The target is peptidyl-tRNA hydrolase from Theileria: MESEFVDLTQYVILREDLQTDGKPWPRGALIAQACHACISVNSLYNSDEGVIKYTSFENLPNLRTVVLSVENESSLLDYHKVLTNNLIKSHLFTEKPENIVTCLATVPIDKRKVGSLLKKLKTFK

The starting binder is a nanobody, numbered sequentially along its chain: EVQLVESGGGVVQPGGSLRLSCVASRIDFRRSDWAWYRQTPGNQRDWLATISNDGLEVYADSVKGRFTVSRDNAKNTVYLQMNSLRPEDTALYYCRDLVRDYWGQGTLVTVSS

All structures and binding outcomes here are computational predictions, and none comes from an experiment.

## Mutant 1: V58N+D101Y

The binder's V58, in CDR2, rests against target L77 and L92, while its D101, in CDR3, makes no steady contact. Does V58N+D101Y leave binding unchanged?

No, predicted binding goes down, and the starting design is kept. The mutant has no reliable bound pose. A polar amide may suit the two leucines poorly, but the effects of the two changes cannot be separated.

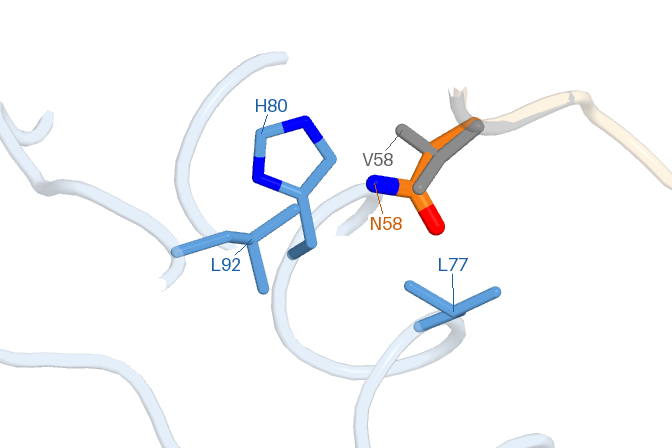
V58N laid onto the earlier design's pose, with the old side chain gray, the new one orange and target L77, H80 and L92 blue. Only one of the repeated predictions is pictured each time, with dashes for its possible hydrogen bonds; the discussion ignores those that don't recur across predictions.

## Mutant 2: R96Q

In the binder's CDR3, R96 hydrogen-bonds to the backbone of target T84. How is the thermodynamic favourability of binding affected by R96Q?

It is predicted to go down sharply, so R96 stays. The mutant cannot be placed on the target with confidence. Glutamine is shorter and uncharged, and may be unable to replace arginine's bond to this helix.

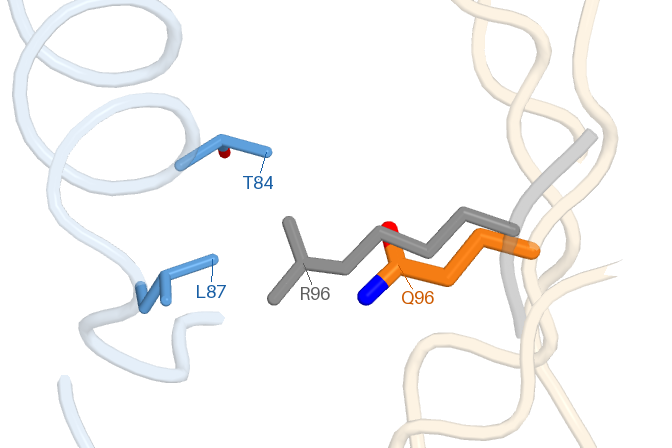
The binder's R96Q beside target T84 and L87.

## Mutant 3: L98T

The binder's L98, also in CDR3, only grazes target Y45. What does L98T do to affinity for the target?

It reduces predicted affinity and is dropped. No dependable pose emerges, and so slight a contact does not explain the loss. Leucine may help shape the loop.

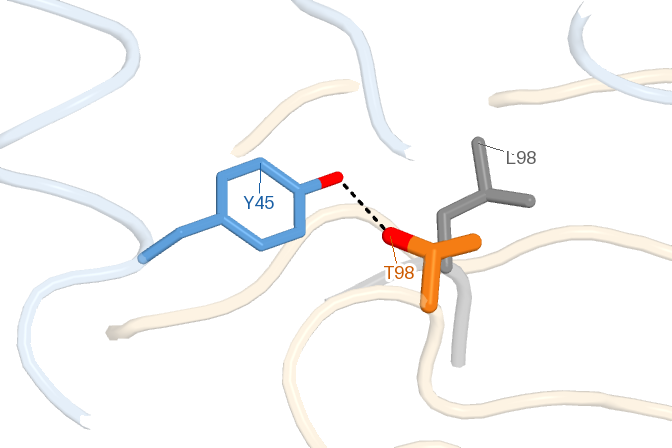
L98T with target Y45.

## Mutant 4: N53Y

In CDR2, the binder's N53 lies just within reach of target L44 and H91. Does the N53Y mutant gain or lose affinity?

It gains predicted affinity and becomes the best design so far. Y53 lies against target H91, probably because its ring offers more surface than a small amide. Elsewhere, binder T50 stops packing against target H80, and binder L56 against target L92.

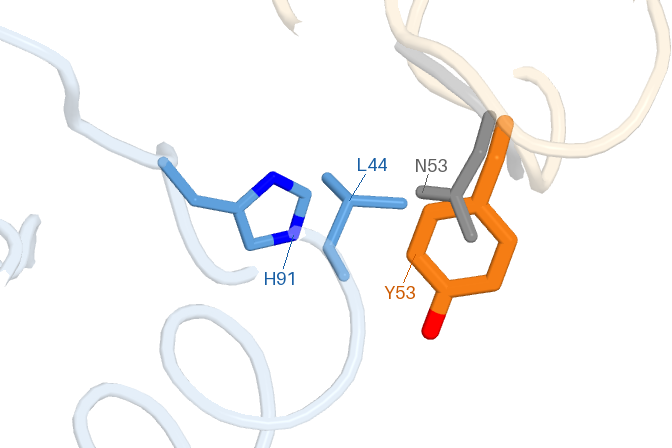
N53Y beside target L44 and H91.

## Mutant 5: D33E

The binder's D33, in CDR1, hydrogen-bonds to H91 on a target strand. Would adding D33E be a gain or a loss for binding?

A predicted gain, and it is carried forward with N53Y. E33 keeps the bond to H91, while binder Y37 gains one to the backbone of target T84 and binder T50 again meets target H80. The extra methylene may let the acid reach H91 while its neighbours sit more comfortably.

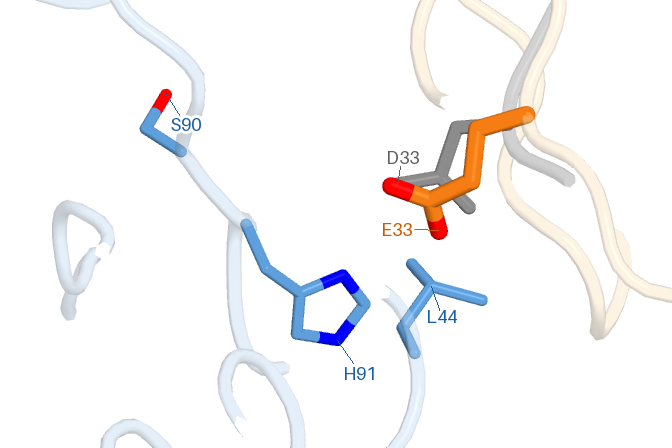
D33E among target L44, S90 and H91.

## Mutant 6: L56T

In the best design so far, L56 of CDR2 sits against target T94 and V101. Does L56T leave binding unchanged?

No, predicted binding goes up greatly, and L56T joins N53Y+D33E. T56 keeps only the T94 contact. Binder R31 gains a hydrogen bond to the backbone of target L44, and binder Y37 moves its bond from the backbone of target T84 to the side chain, though binder T50 loses its packing with target H80. A small polar residue may let the binder settle better against these strands.

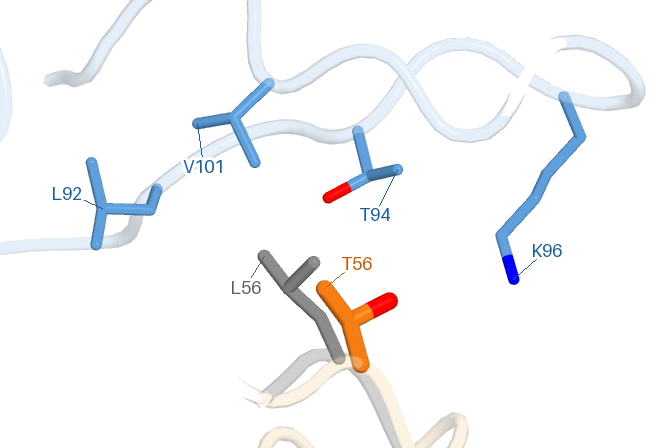
L56T with target L92, T94, K96 and V101.

## Mutant 7: V99Q

The binder's V99, in CDR3, leans on target Y45. How does V99Q affect the thermodynamic favourability of binding?

It goes down steeply in the prediction, so valine stays. Q99 contacts target L44 and Y45, but binder R31 loses its bonds to the backbone of target S43 and L44, and binder Y37 its bond to target T84. Fitting a longer, polar chain against this hydrophobic patch may displace the binder.

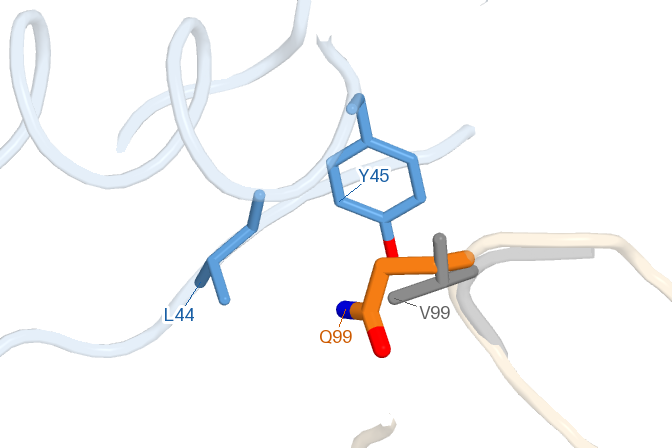
V99Q beside target L44 and Y45.

## Mutant 8: R31Q

In CDR1, the binder's R31 hydrogen-bonds to the backbone of target S43 and L44. What does R31Q do to affinity?

It leaves predicted affinity about the same, and the best design so far keeps R31. Q31 merely brushes target L44, which suggests that arginine's bonds are dispensable when another polar residue takes its place.

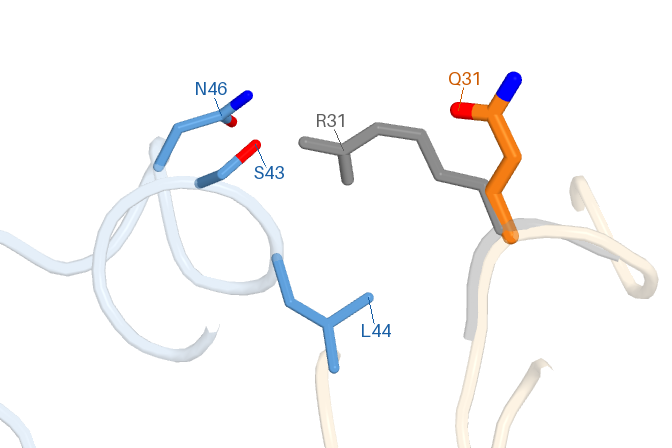
R31Q near target S43, L44 and N46.

## Mutant 9: D54N+T56V

In the binder's CDR2, D54 has a glancing contact with target K96, and T56 rests on target T94. Does D54N+T56V gain or lose affinity?

It loses a great deal of predicted affinity, and neither change is kept. Both local contacts persist, but hydrogen bonds disappear between binder R31 and the target L44 backbone, and between binder D46 and target N85. The shapes are similar, so the missing charge or hydroxyl may be responsible, though neither is tested alone.

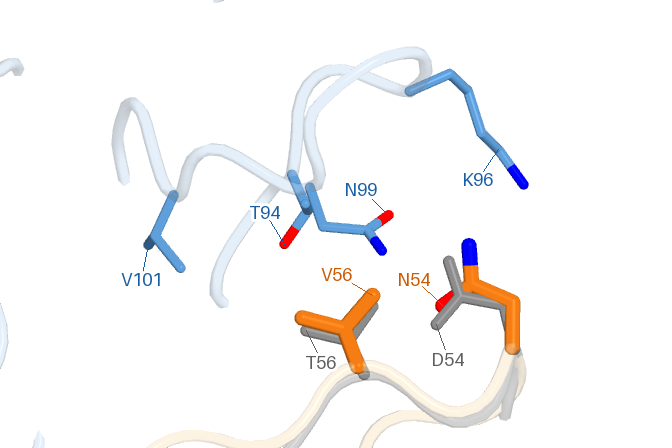
D54N+T56V with target T94, K96, N99 and V101.

## Mutant 10: E33Y

The binder's E33 lies against target L44 and hydrogen-bonds to target H91. Would E33Y be a gain or a loss for binding?

A large predicted loss, so glutamate stays. No trustworthy pose is found. A bulky, neutral ring probably cannot reproduce the way the flexible acid meets the histidine.

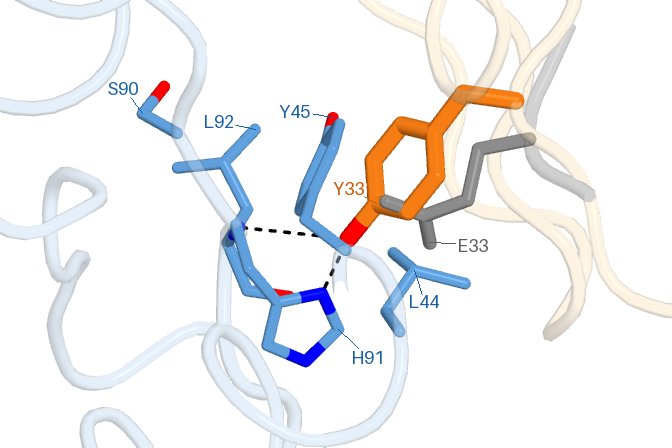
E33Y among target L44, Y45, S90, H91 and L92.

## Mutant 11: T56E

The binder's T56 is in contact with T94 on a target strand. Does T56E leave binding unchanged?

No, computed binding goes down sharply, and T56 is retained. E56 touches target T94 and K96 and forms a salt bridge with that lysine, while binder R96 gains a bond to the target T84 backbone. However, binder D46 loses its bond to target N85, and binder W47 its packing against T84. Accommodating the longer acid may pull the framework away from the helix, costing more than the salt bridge returns.

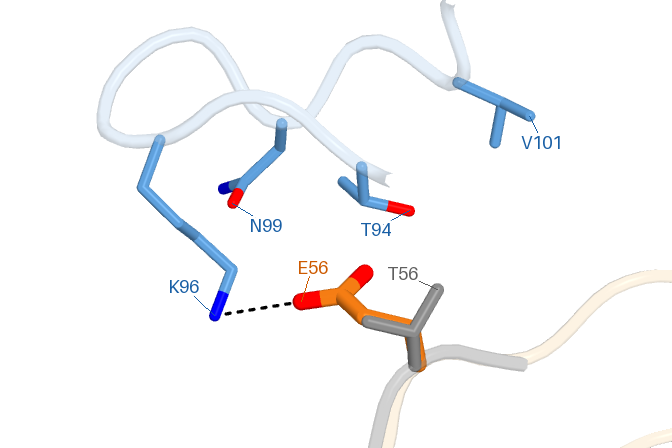
T56E beside target T94, K96, N99 and V101.

## Mutant 12: Y53F+L98I

The binder's Y53 presses against target L44 and H91, and its L98 skims target Y45, T84 and K89. How is the favourability of binding affected by Y53F+L98I?

It is predicted to fall a long way, and both changes are dropped. F53 keeps only L44, and I98 only a faint contact with Y45. Binder V99 gains packing with target L44, but binder Y37 and T50 lose their bonds to target T84 and H80, respectively. Either the lost hydroxyl or the altered branching could be shifting the fit.

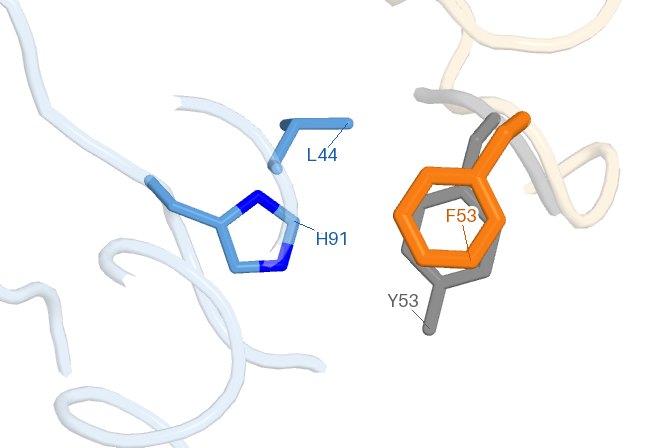
Y53F with target L44 and H91.

## Mutant 13: E33S

The binder's E33 spans target L44 and H91, hydrogen-bonding to the latter. What does E33S do to affinity?

It greatly reduces predicted affinity and leaves the pose uncertain, so E33 stays. Serine is probably too short, and it lacks the charge. Together with aspartate and tyrosine, it suggests that this site favours an acid with glutamate's reach.

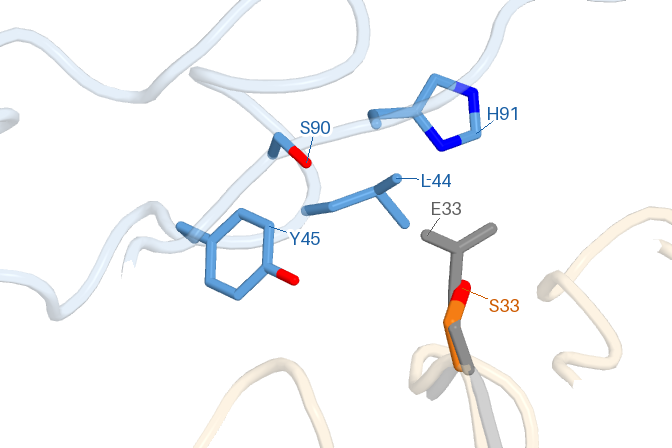
E33S among target L44, Y45, S90 and H91.

## Mutant 14: R31L

The binder's R31 donates hydrogen bonds to the target backbone at S43 and L44. Does the R31L mutant gain or lose affinity?

It loses heavily in predicted affinity and is set aside. L31 hardly reaches target L44, although binder V99 gains contact there. Glutamine gives up the same bonds without evident cost, so the likelier problem is a hydrophobic side chain in a position that prefers a polar one.

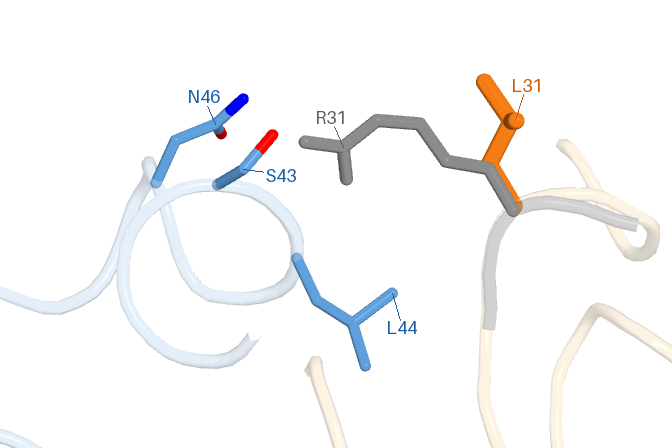
R31L near target S43, L44 and N46.

## Mutant 15: V58I

The binder's V58 nestles against target L77 and L92. Would V58I be a gain or a loss for binding?

Neither one: predicted binding is about the same, and the change is not adopted. I58 contacts target L92 and V101. Binder E33, T56 and D61 gain hydrogen bonds to target Y45, K96 and S74, respectively, while binder T50 loses its bond to target H80 and binder Y53 its packing with target H91. These shifts may roughly cancel.

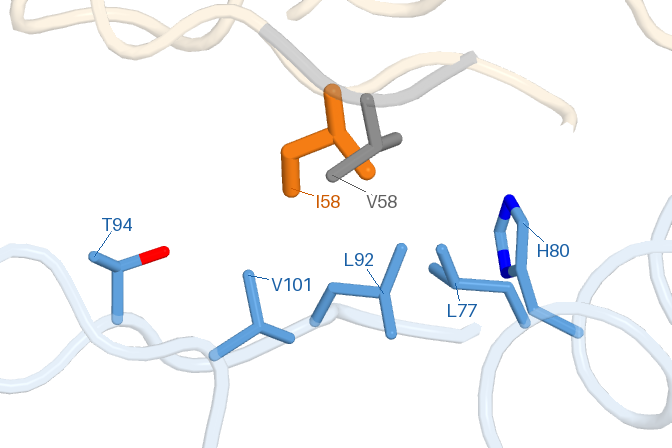
V58I with target L77, H80, L92, T94 and V101.

## Mutant 16: T50N

In CDR2, the binder's T50 hydrogen-bonds to H80 on a target helix. Does T50N leave binding unchanged?

No, predicted binding goes down by a wide margin, so threonine stays. N50 still bonds to H80, but binder R31, Y37 and D46 lose their respective bonds to the target's L44 backbone, T84 and N85. Making the same bond with a longer side chain may nudge the rest of the interface out of place.

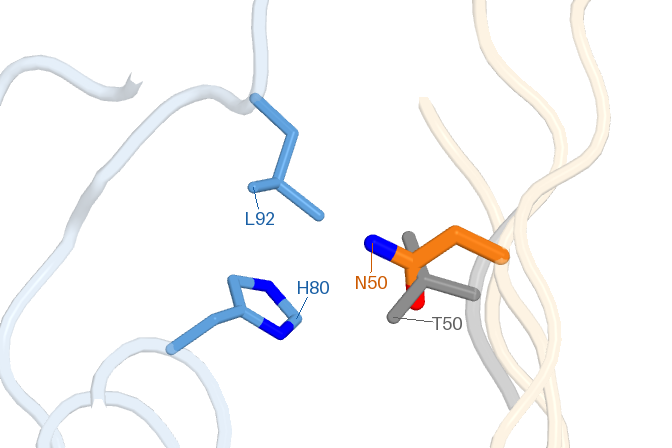
T50N beside target H80 and L92.

## Mutant 17: V58S

The binder's V58 meets the target at L77, on a helix, and L92, on a strand. How does V58S affect the thermodynamic favourability of binding?

It is computed to drop greatly, and the change is discarded. S58 scarcely reaches either leucine, and binder R31, Y37 and T50 lose their respective bonds to the target's L44 backbone, T84 and H80. Serine seems too small and polar to cover this patch.

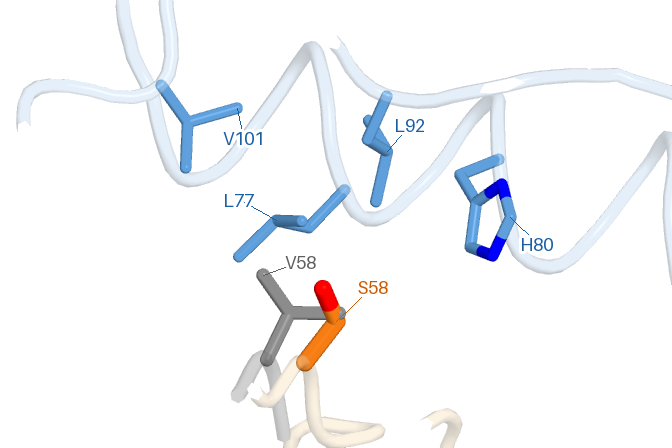
V58S with target L77, H80, L92 and V101.

## Mutant 18: R31K+V58Y

The binder's R31 bonds to the backbone of target S43 and L44, and its V58 contacts target L77 and L92. What does R31K+V58Y do to affinity?

It raises predicted affinity, and both changes are kept. K31 only grazes target L44. Y58 covers target L77, L92 and V101, and hydrogen-bonds to the target's L92 backbone and T94. Binder E33 and D61 gain bonds to target Y45 and S74, respectively, and binder V99 gains packing with target L44. Binder Y53 loses its L44 contact, and binder T50 its bond to target H80.

Tyrosine plausibly helps by pairing a broad ring with a hydroxyl that reaches the strand, but neither change is tested alone, so the gain belongs to the pair.

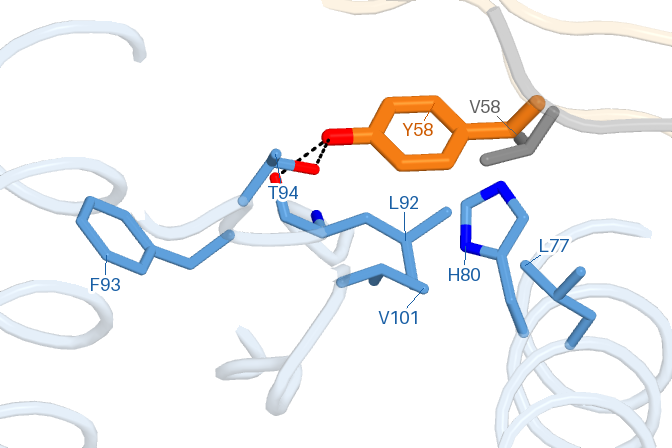
V58Y among target L77, H80, L92, F93, T94 and V101.

## What the target wants from a binder

The best design overall, predicted to bind far better than the start, carries R31K+D33E+N53Y+L56T+V58Y: EVQLVESGGGVVQPGGSLRLSCVASRIDFRKSEWAWYRQTPGNQRDWLATISYDGTEYYADSVKGRFTVSRDNAKNTVYLQMNSLRPEDTALYYCRDLVRDYWGQGTLVTVSS

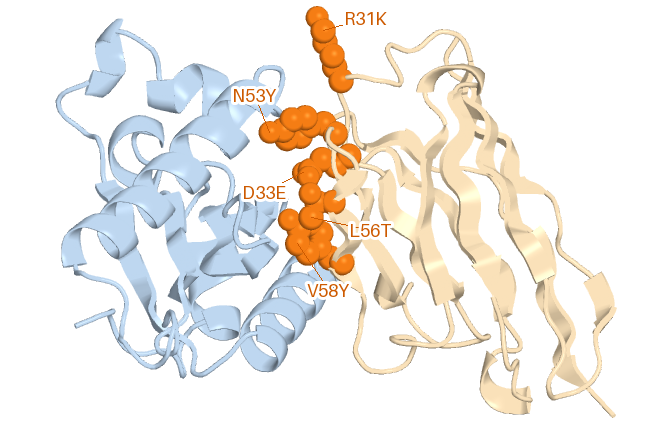
The final complex, with the target pale blue, the binder pale orange and side chains that differ from the start as orange spheres.

In this confidently modelled complex, the binder's framework residues Y37, D46 and W47, together with its R96, hold the target helix around H80, K81, T84 and N85. Binder D46 and D54 form salt bridges with target K81 and K96, respectively. Binder E33, T56 and Y58 engage the target's strands, and binder V99 covers target L44 and Y45.

On the binder, the predictions favour glutamate at 33, tyrosine at 53, compact threonines at 50 and 56, arginine at 96, leucine at 98 and valine at 99. Position 58 is best served by hydrophobic bulk, with tyrosine doing best in the company of K31. Position 31 accepts long polar side chains.

The predictions disfavour leucine at 31, serine or tyrosine at 33, small polar residues at 58, and the longer side chains tried at 50, 56 and 99. They also favour judging the interface as a whole, since a new salt bridge or a preserved hydrogen bond can accompany much weaker predicted binding when contacts elsewhere give way.